Q: Which surface of the target, YozA from Chloroflexota, does this nanobody cover?
Target: MMVKEEVNPNLSFEDAERMATTFKGLADPTRLKILAVLLQGDACVSELAERVQISQSAVSHQLRLLRHLRFVSARREGQQIIYHIDDEHIEDLFMQAYAHGKHMESVAEER
Starting nanobody: EVQLVESGGGLVQAGGSLRLSCVASGITISDDALAWYRQPPGNERDWVATIYDGDTEYADSVKGRFTVSRDNAKNTLYLQMNSLEPEDTATYYCWDYFAQIWGQGTLVTVSS

A: A mostly helical face and its adjoining loops. Structures and outcomes here are computed, with no binding measured. Numbering is sequential along each chain. Edited residues are the binder's, and the residues they touch are the target's.

Q: The first variant is D31→R + D55→L + Y97→I + Q100→R. D31 lies near like-charged E17, D55 salt-bridges R70, Y97 packs against H61 and L65, and Q100 hydrogen-bonds D28. Does predicted binding improve?

A: No, it regresses sharply, and no reliable pose emerges. Losing both a salt bridge and aromatic packing may be responsible.

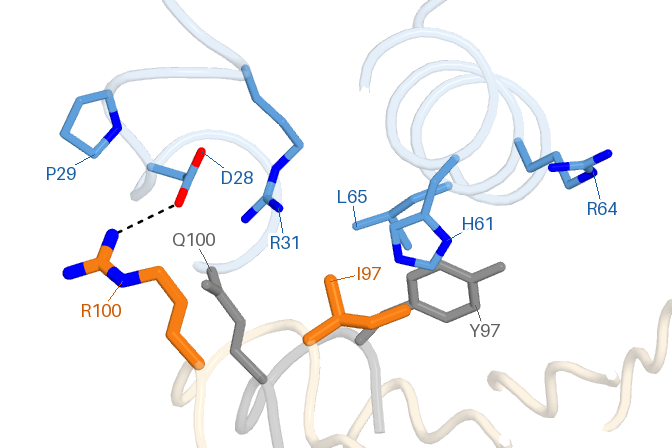
Y97→I and Q100→R near D28, H61 and L65, with old side chains gray, new ones orange and target residues blue. Dashes in these pictures mark polar contacts in a single prediction; the description keeps to bonds found in a majority of the models.

Q: In D53→E + F98→W, D53 has no stable contact, while F98 in CDR3 rests against T21, K24, L65 and L69. What happens to predicted affinity?

A: It falls steeply, with no dependable placement. Tryptophan may be too bulky for these surroundings.

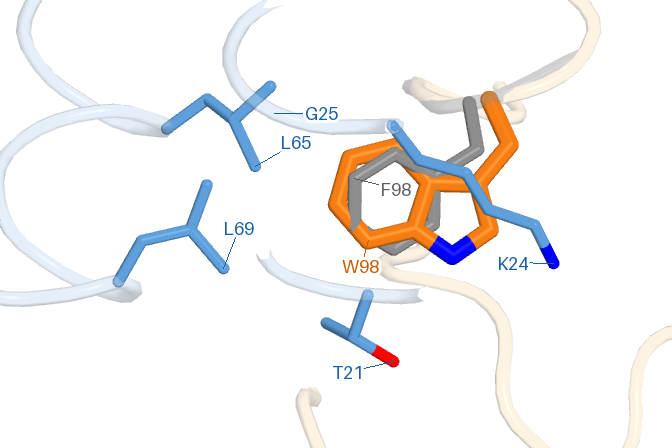
F98→W near T21, K24, L65 and L69.

Q: I51→Y + Y52→G + D53→E reshapes CDR2, where Y52 lies against T21, H68 and L69 and the other two lack stable contacts. Is stronger binding likely?

A: Yes, by prediction, and this becomes the working design. Y51's backbone hydrogen-bonds H68, G52 grazes it and E53 stays free. Binder D31 gains a backbone bond to K24, though binder E57, W95 and F98 lose links to R67, H61 and L69 respectively. Removing the ring at 52 may let the loop settle differently.

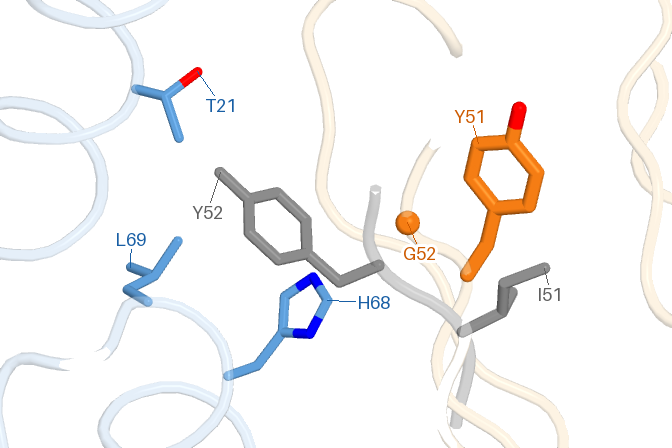
Y52→G and I51→Y near T21, H68 and L69.

Q: Take A33→V + F98→W. A33 in CDR1 skims L65, and F98 now contacts K24 and L65. The modelled consequence?

A: Improvement, so both edits stay. V33 packs against L65, and W98 adds G25. Binder E53 engages T21, and G52's backbone bonds H68, while the backbone bonds from 31 and 51 go. Tryptophan perhaps has room now that Y52 is gone.

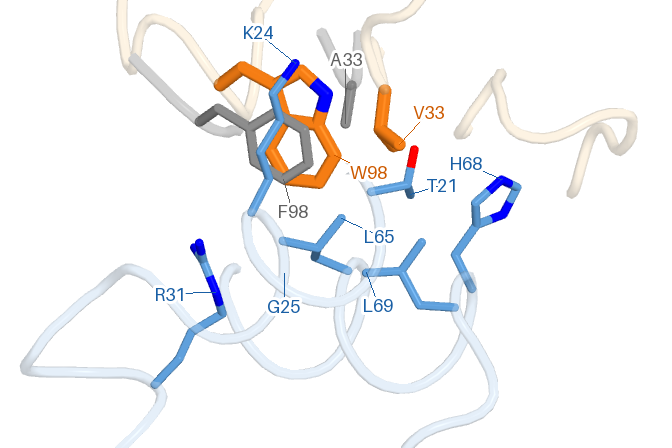
F98→W and A33→V near K24, G25 and L65.

Q: Is Y51→I + E53→D + Y97→D + W98→L harmful or helpful? Y51 grazes H68, E53 bonds T21, Y97 contacts H61 and L65, and W98 covers K24, G25 and L65.

A: Very harmful, the prediction suggests, leaving no credible pose. Stripping two rings and putting charge beside greasy L65 probably undermines the packing.

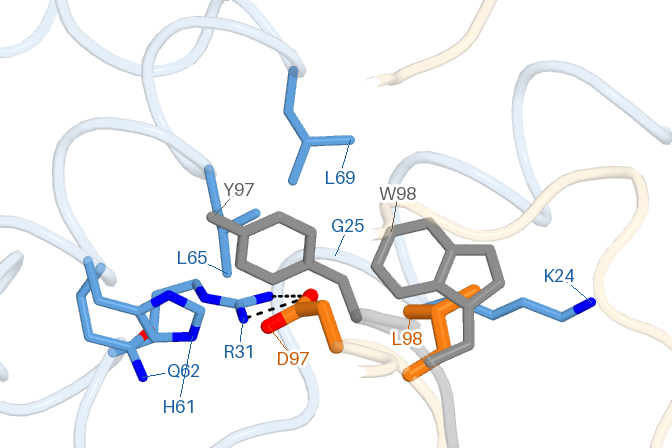
W98→L and Y97→D near K24, H61 and L65.

Q: Y51→E + G52→S + Y97→L + Q100→N alters two H68 contacts, the ring against H61 and L65, and the D28 bond. True or false: it is predicted to outperform the working design.

A: False, it falls far short, without a trustworthy pose. Loss of the ring at 97 is again a suspect, though never tested alone.

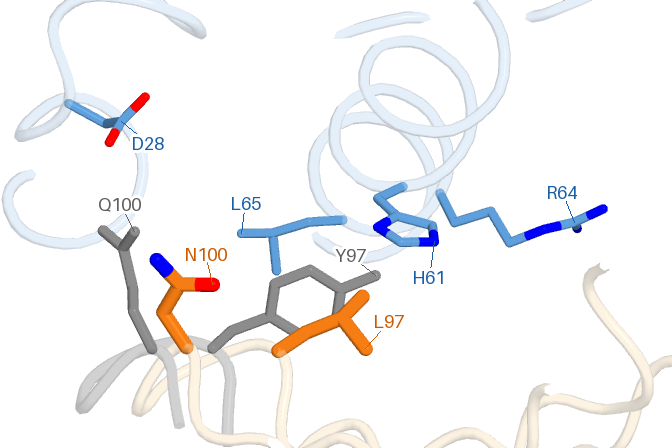
Y97→L and Q100→N near D28, H61 and L65.

Q: In D32→S + E53→D + E57→D + W98→L, D32 is free, E53 bonds T21, E57 bonds and packs against H68, and W98 spans K24, G25 and L65. Is this a predicted improvement?

A: No, a large regression. S32 stays free and D57 keeps its bond, but D53 only brushes R18 and L69, and L98 retains just K24. Binder Y97 loses its bond to H61's backbone. Leucine seems too small to replace tryptophan.

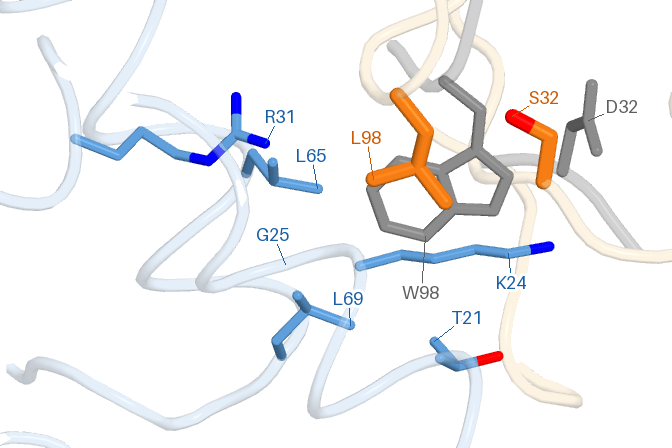
W98→L and D32→S near K24, G25 and L65.

Q: With S30→R + Y97→F, S30 has no lasting partner, while Y97 packs against H61 and L65 and bonds H61's backbone. What does this do to computed affinity?

A: Leaves it about the same, so neither edit is kept. R30 finds no partner, and F97 keeps the packing without the bond. The ring apparently matters more than its hydroxyl.

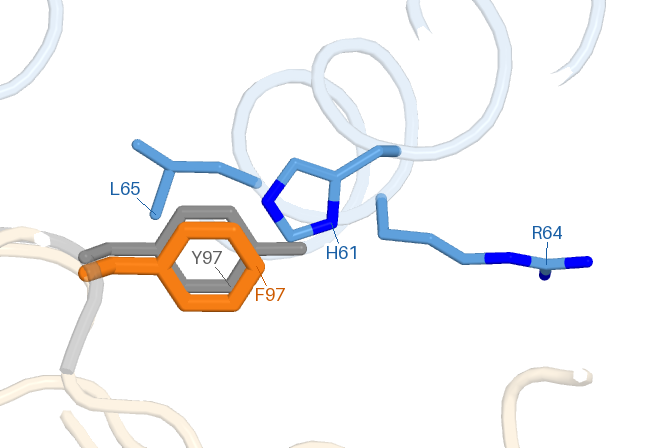
Y97→F near H61 and L65.

Q: E57→D + Q100→K changes a residue that bonds and packs against H68, and another that bonds D28. Is it likely to strengthen binding?

A: Yes, the model expects so, and both edits carry forward. D57 keeps the hydrogen bond, and K100 salt-bridges D28. Pairing opposite charges is a plausible reason, although the edits are not separated.

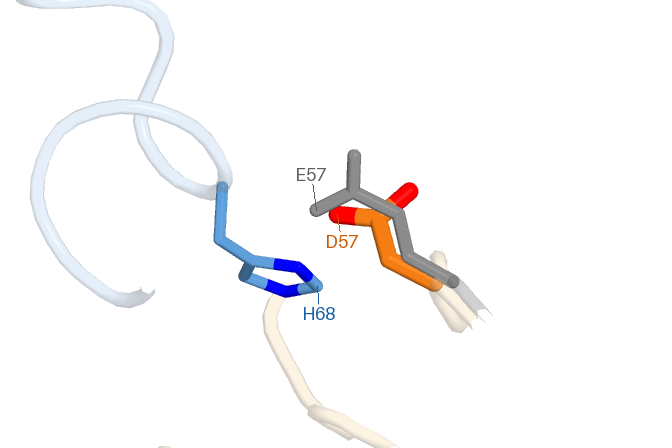
E57→D beside H68.

Q: Next is S30→R + D31→T + G52→S + T56→V. S30 is free, D31 sits near acidic E17, G52's backbone bonds H68, and T56 grazes H68. A verdict on the predicted effect?

A: Improvement, making this the working design. R30 salt-bridges E17, T31 brushes E17, T21 and K24, and V56 still grazes H68. S52 bonds and packs against H68, which binder D55 now touches too, while binder E53 releases T21. Removing the repelling D31 may let arginine make the bridge it missed earlier.

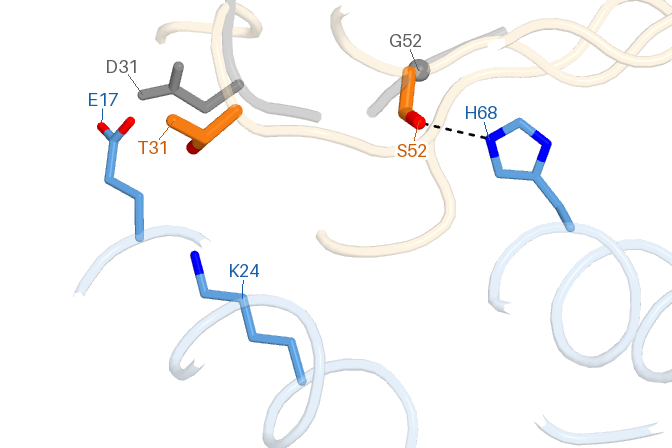
G52→S and D31→T near E17, K24 and H68.

Q: T50→Y + Y51→H + D57→H replaces residues that respectively pack against, skim and hydrogen-bond H68. Helpful or harmful?

A: Severely harmful in the model, which cannot place the binder reliably. Larger rings at 50 and 57 may crowd H68.

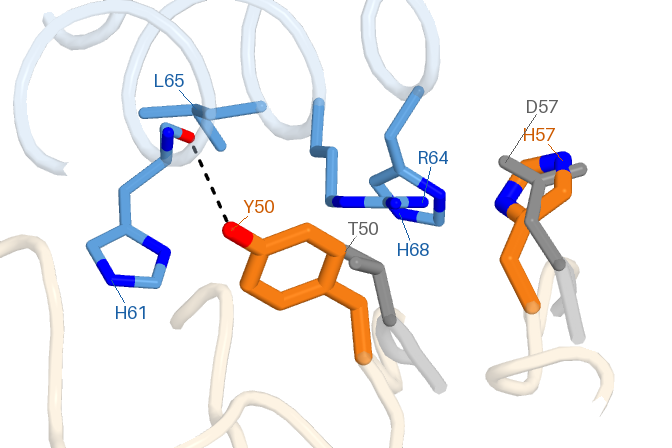
T50→Y and D57→H near R64 and H68.

Q: In S52→Y + D55→S, S52 bonds H68, D55 salt-bridges R70, and both lean on H68. True or false: this beats the working design in predicted binding.

A: False, it trails badly. Y52 bonds T21 and packs against T21 and H68, S55 bonds H68 through its backbone, and binder D57 gains packing there. These contacts apparently cannot repay the lost R70 bridge or the added bulk at 52.

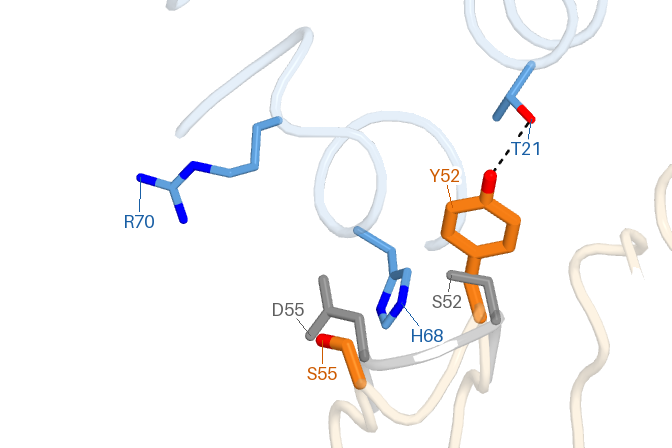
S52→Y and D55→S near T21, H68 and R70.

Q: R30→Y + D55→E + D57→N changes the partners of E17, R70 and H68, in that order. Is modelled binding better?

A: No, much worse. E55 and N57 preserve their contacts, but Y30 has none, pointing to the lost E17 salt bridge.

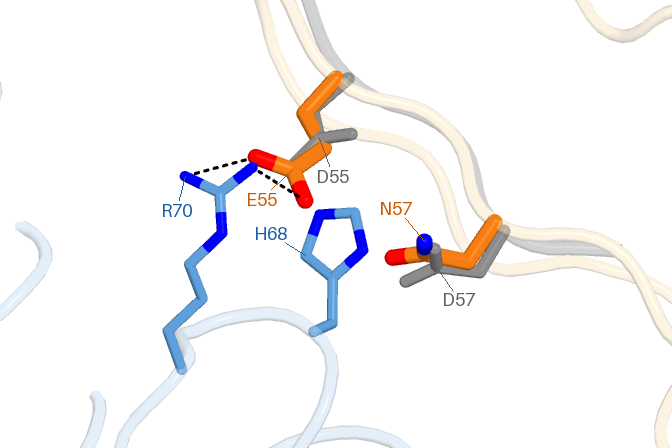
D55→E and D57→N near H68 and R70.

Q: Consider R30→S + T31→N + Y51→I + W98→F. R30 bridges E17, T31 brushes it, Y51 skims H68, and W98 covers K24, G25 and L65. What becomes of predicted affinity?

A: It drops greatly. S30 is unpaired, N31 bonds E17, I51 skims H68, and F98 trades G25 for T21 and L69. Binder V33 gains H68 and D57 gains R67, but the R70 bridge and some H61 contacts vanish. Losing the E17 and R70 bridges probably outweighs the gains.

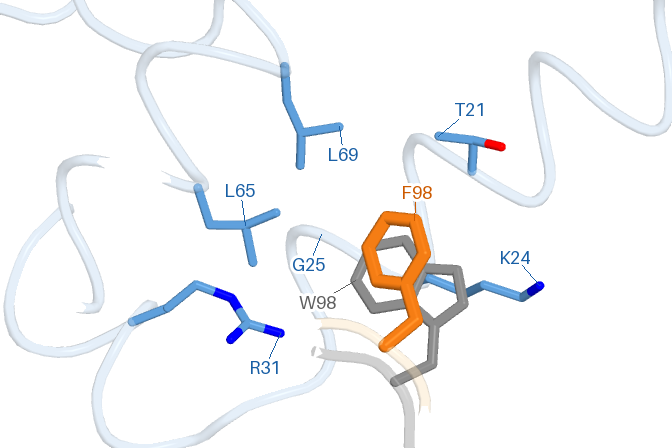
W98→F near T21, K24, L65 and L69.

Q: In T50→N + S52→P + D55→L + Y97→F, the first three touch H68, D55 also bridges R70, and Y97 contacts H61 and L65. Is tighter binding likely?

A: No, it is predicted to weaken greatly. N50 bonds R64's backbone, F97 keeps its packing, and P52 and binder V33 rest against H68. However, L55 cannot bridge R70, and H68 loses its bonds from 52 and 57. Since Y97→F was tolerated earlier, CDR2 is the likelier cause.

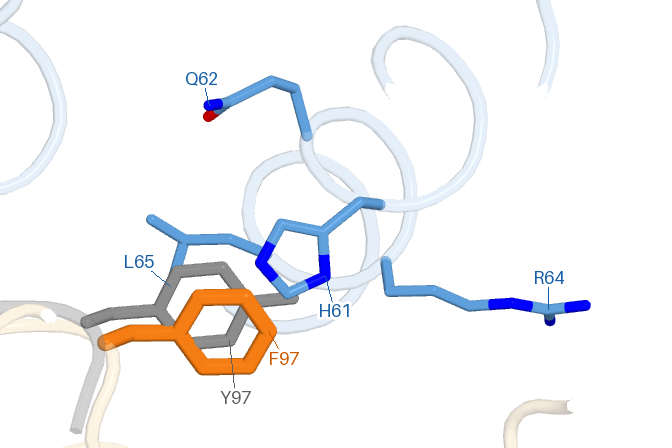
Y97→F near H61, R64 and L65.

Q: With Y51→F + D57→Q, Y51 grazes H68 and D57 hydrogen-bonds it. The computed result?

A: Decline. F51 still grazes H68, and Q57 and binder V33 pack against it. Packing seems a poor substitute for the hydrogen bond from 57.

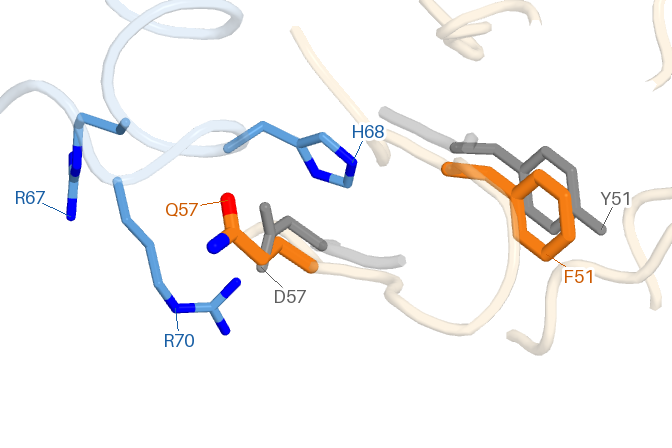
D57→Q and Y51→F near R67 and H68.

Q: R30→S + Y51→I + D57→E alters the E17 bridge, a light touch on H68 and a bond to H68. Harmful or helpful?

A: Strongly harmful, as predicted. I51 and E57 keep those contacts, while S30 loses E17, again implicating that salt bridge.

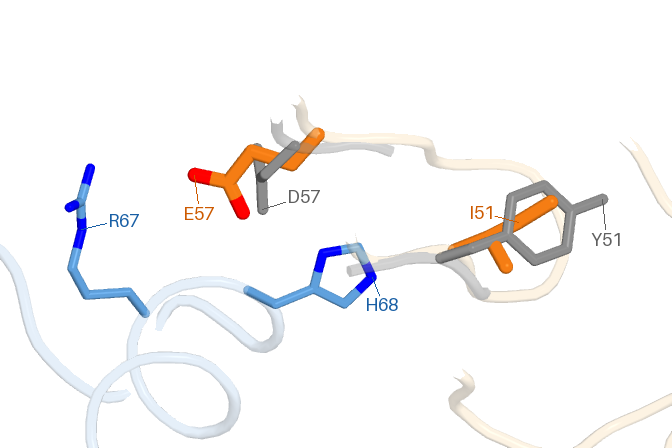
D57→E and Y51→I near R67 and H68.

Q: Which design is best overall?

A: The one carrying S30→R + D31→T + A33→V + I51→Y + Y52→S + D53→E + T56→V + E57→D + F98→W + Q100→K. It is predicted to bind far better than the start, with a confidently modelled interface.
Final nanobody: EVQLVESGGGLVQAGGSLRLSCVASGITIRTDVLAWYRQPPGNERDWVATYSEGDVDYADSVKGRFTVSRDNAKNTLYLQMNSLEPEDTATYYCWDYWAKIWGQGTLVTVSS

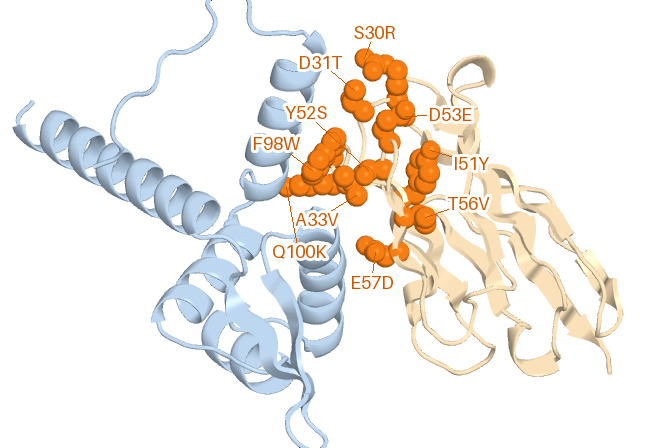
The final complex, target pale blue and binder pale orange, with changed side chains as orange spheres.

Q: What does this target want from a binder?

A: The predictions favor aromatic packing at the center. Binder Y37, W95, Y97 and W102 meet target H61, W47 meets R64, and V33 and W98 cover L65, with W98 also reaching K24 and G25. Target H68 suits compact polar neighbors: binder T50 packs against it, while S52 and D57 hydrogen-bond it. Opposite charges complete the interface, pairing binder R30, D55 and K100 with target E17, R70 and D28.

The predictions argue against breaking those pairs, placing an acid at 31, crowding H68 with large rings, removing the ring at 97 or shrinking W98 once 52 is small. Every variant combines edits, so these individual preferences remain inferences.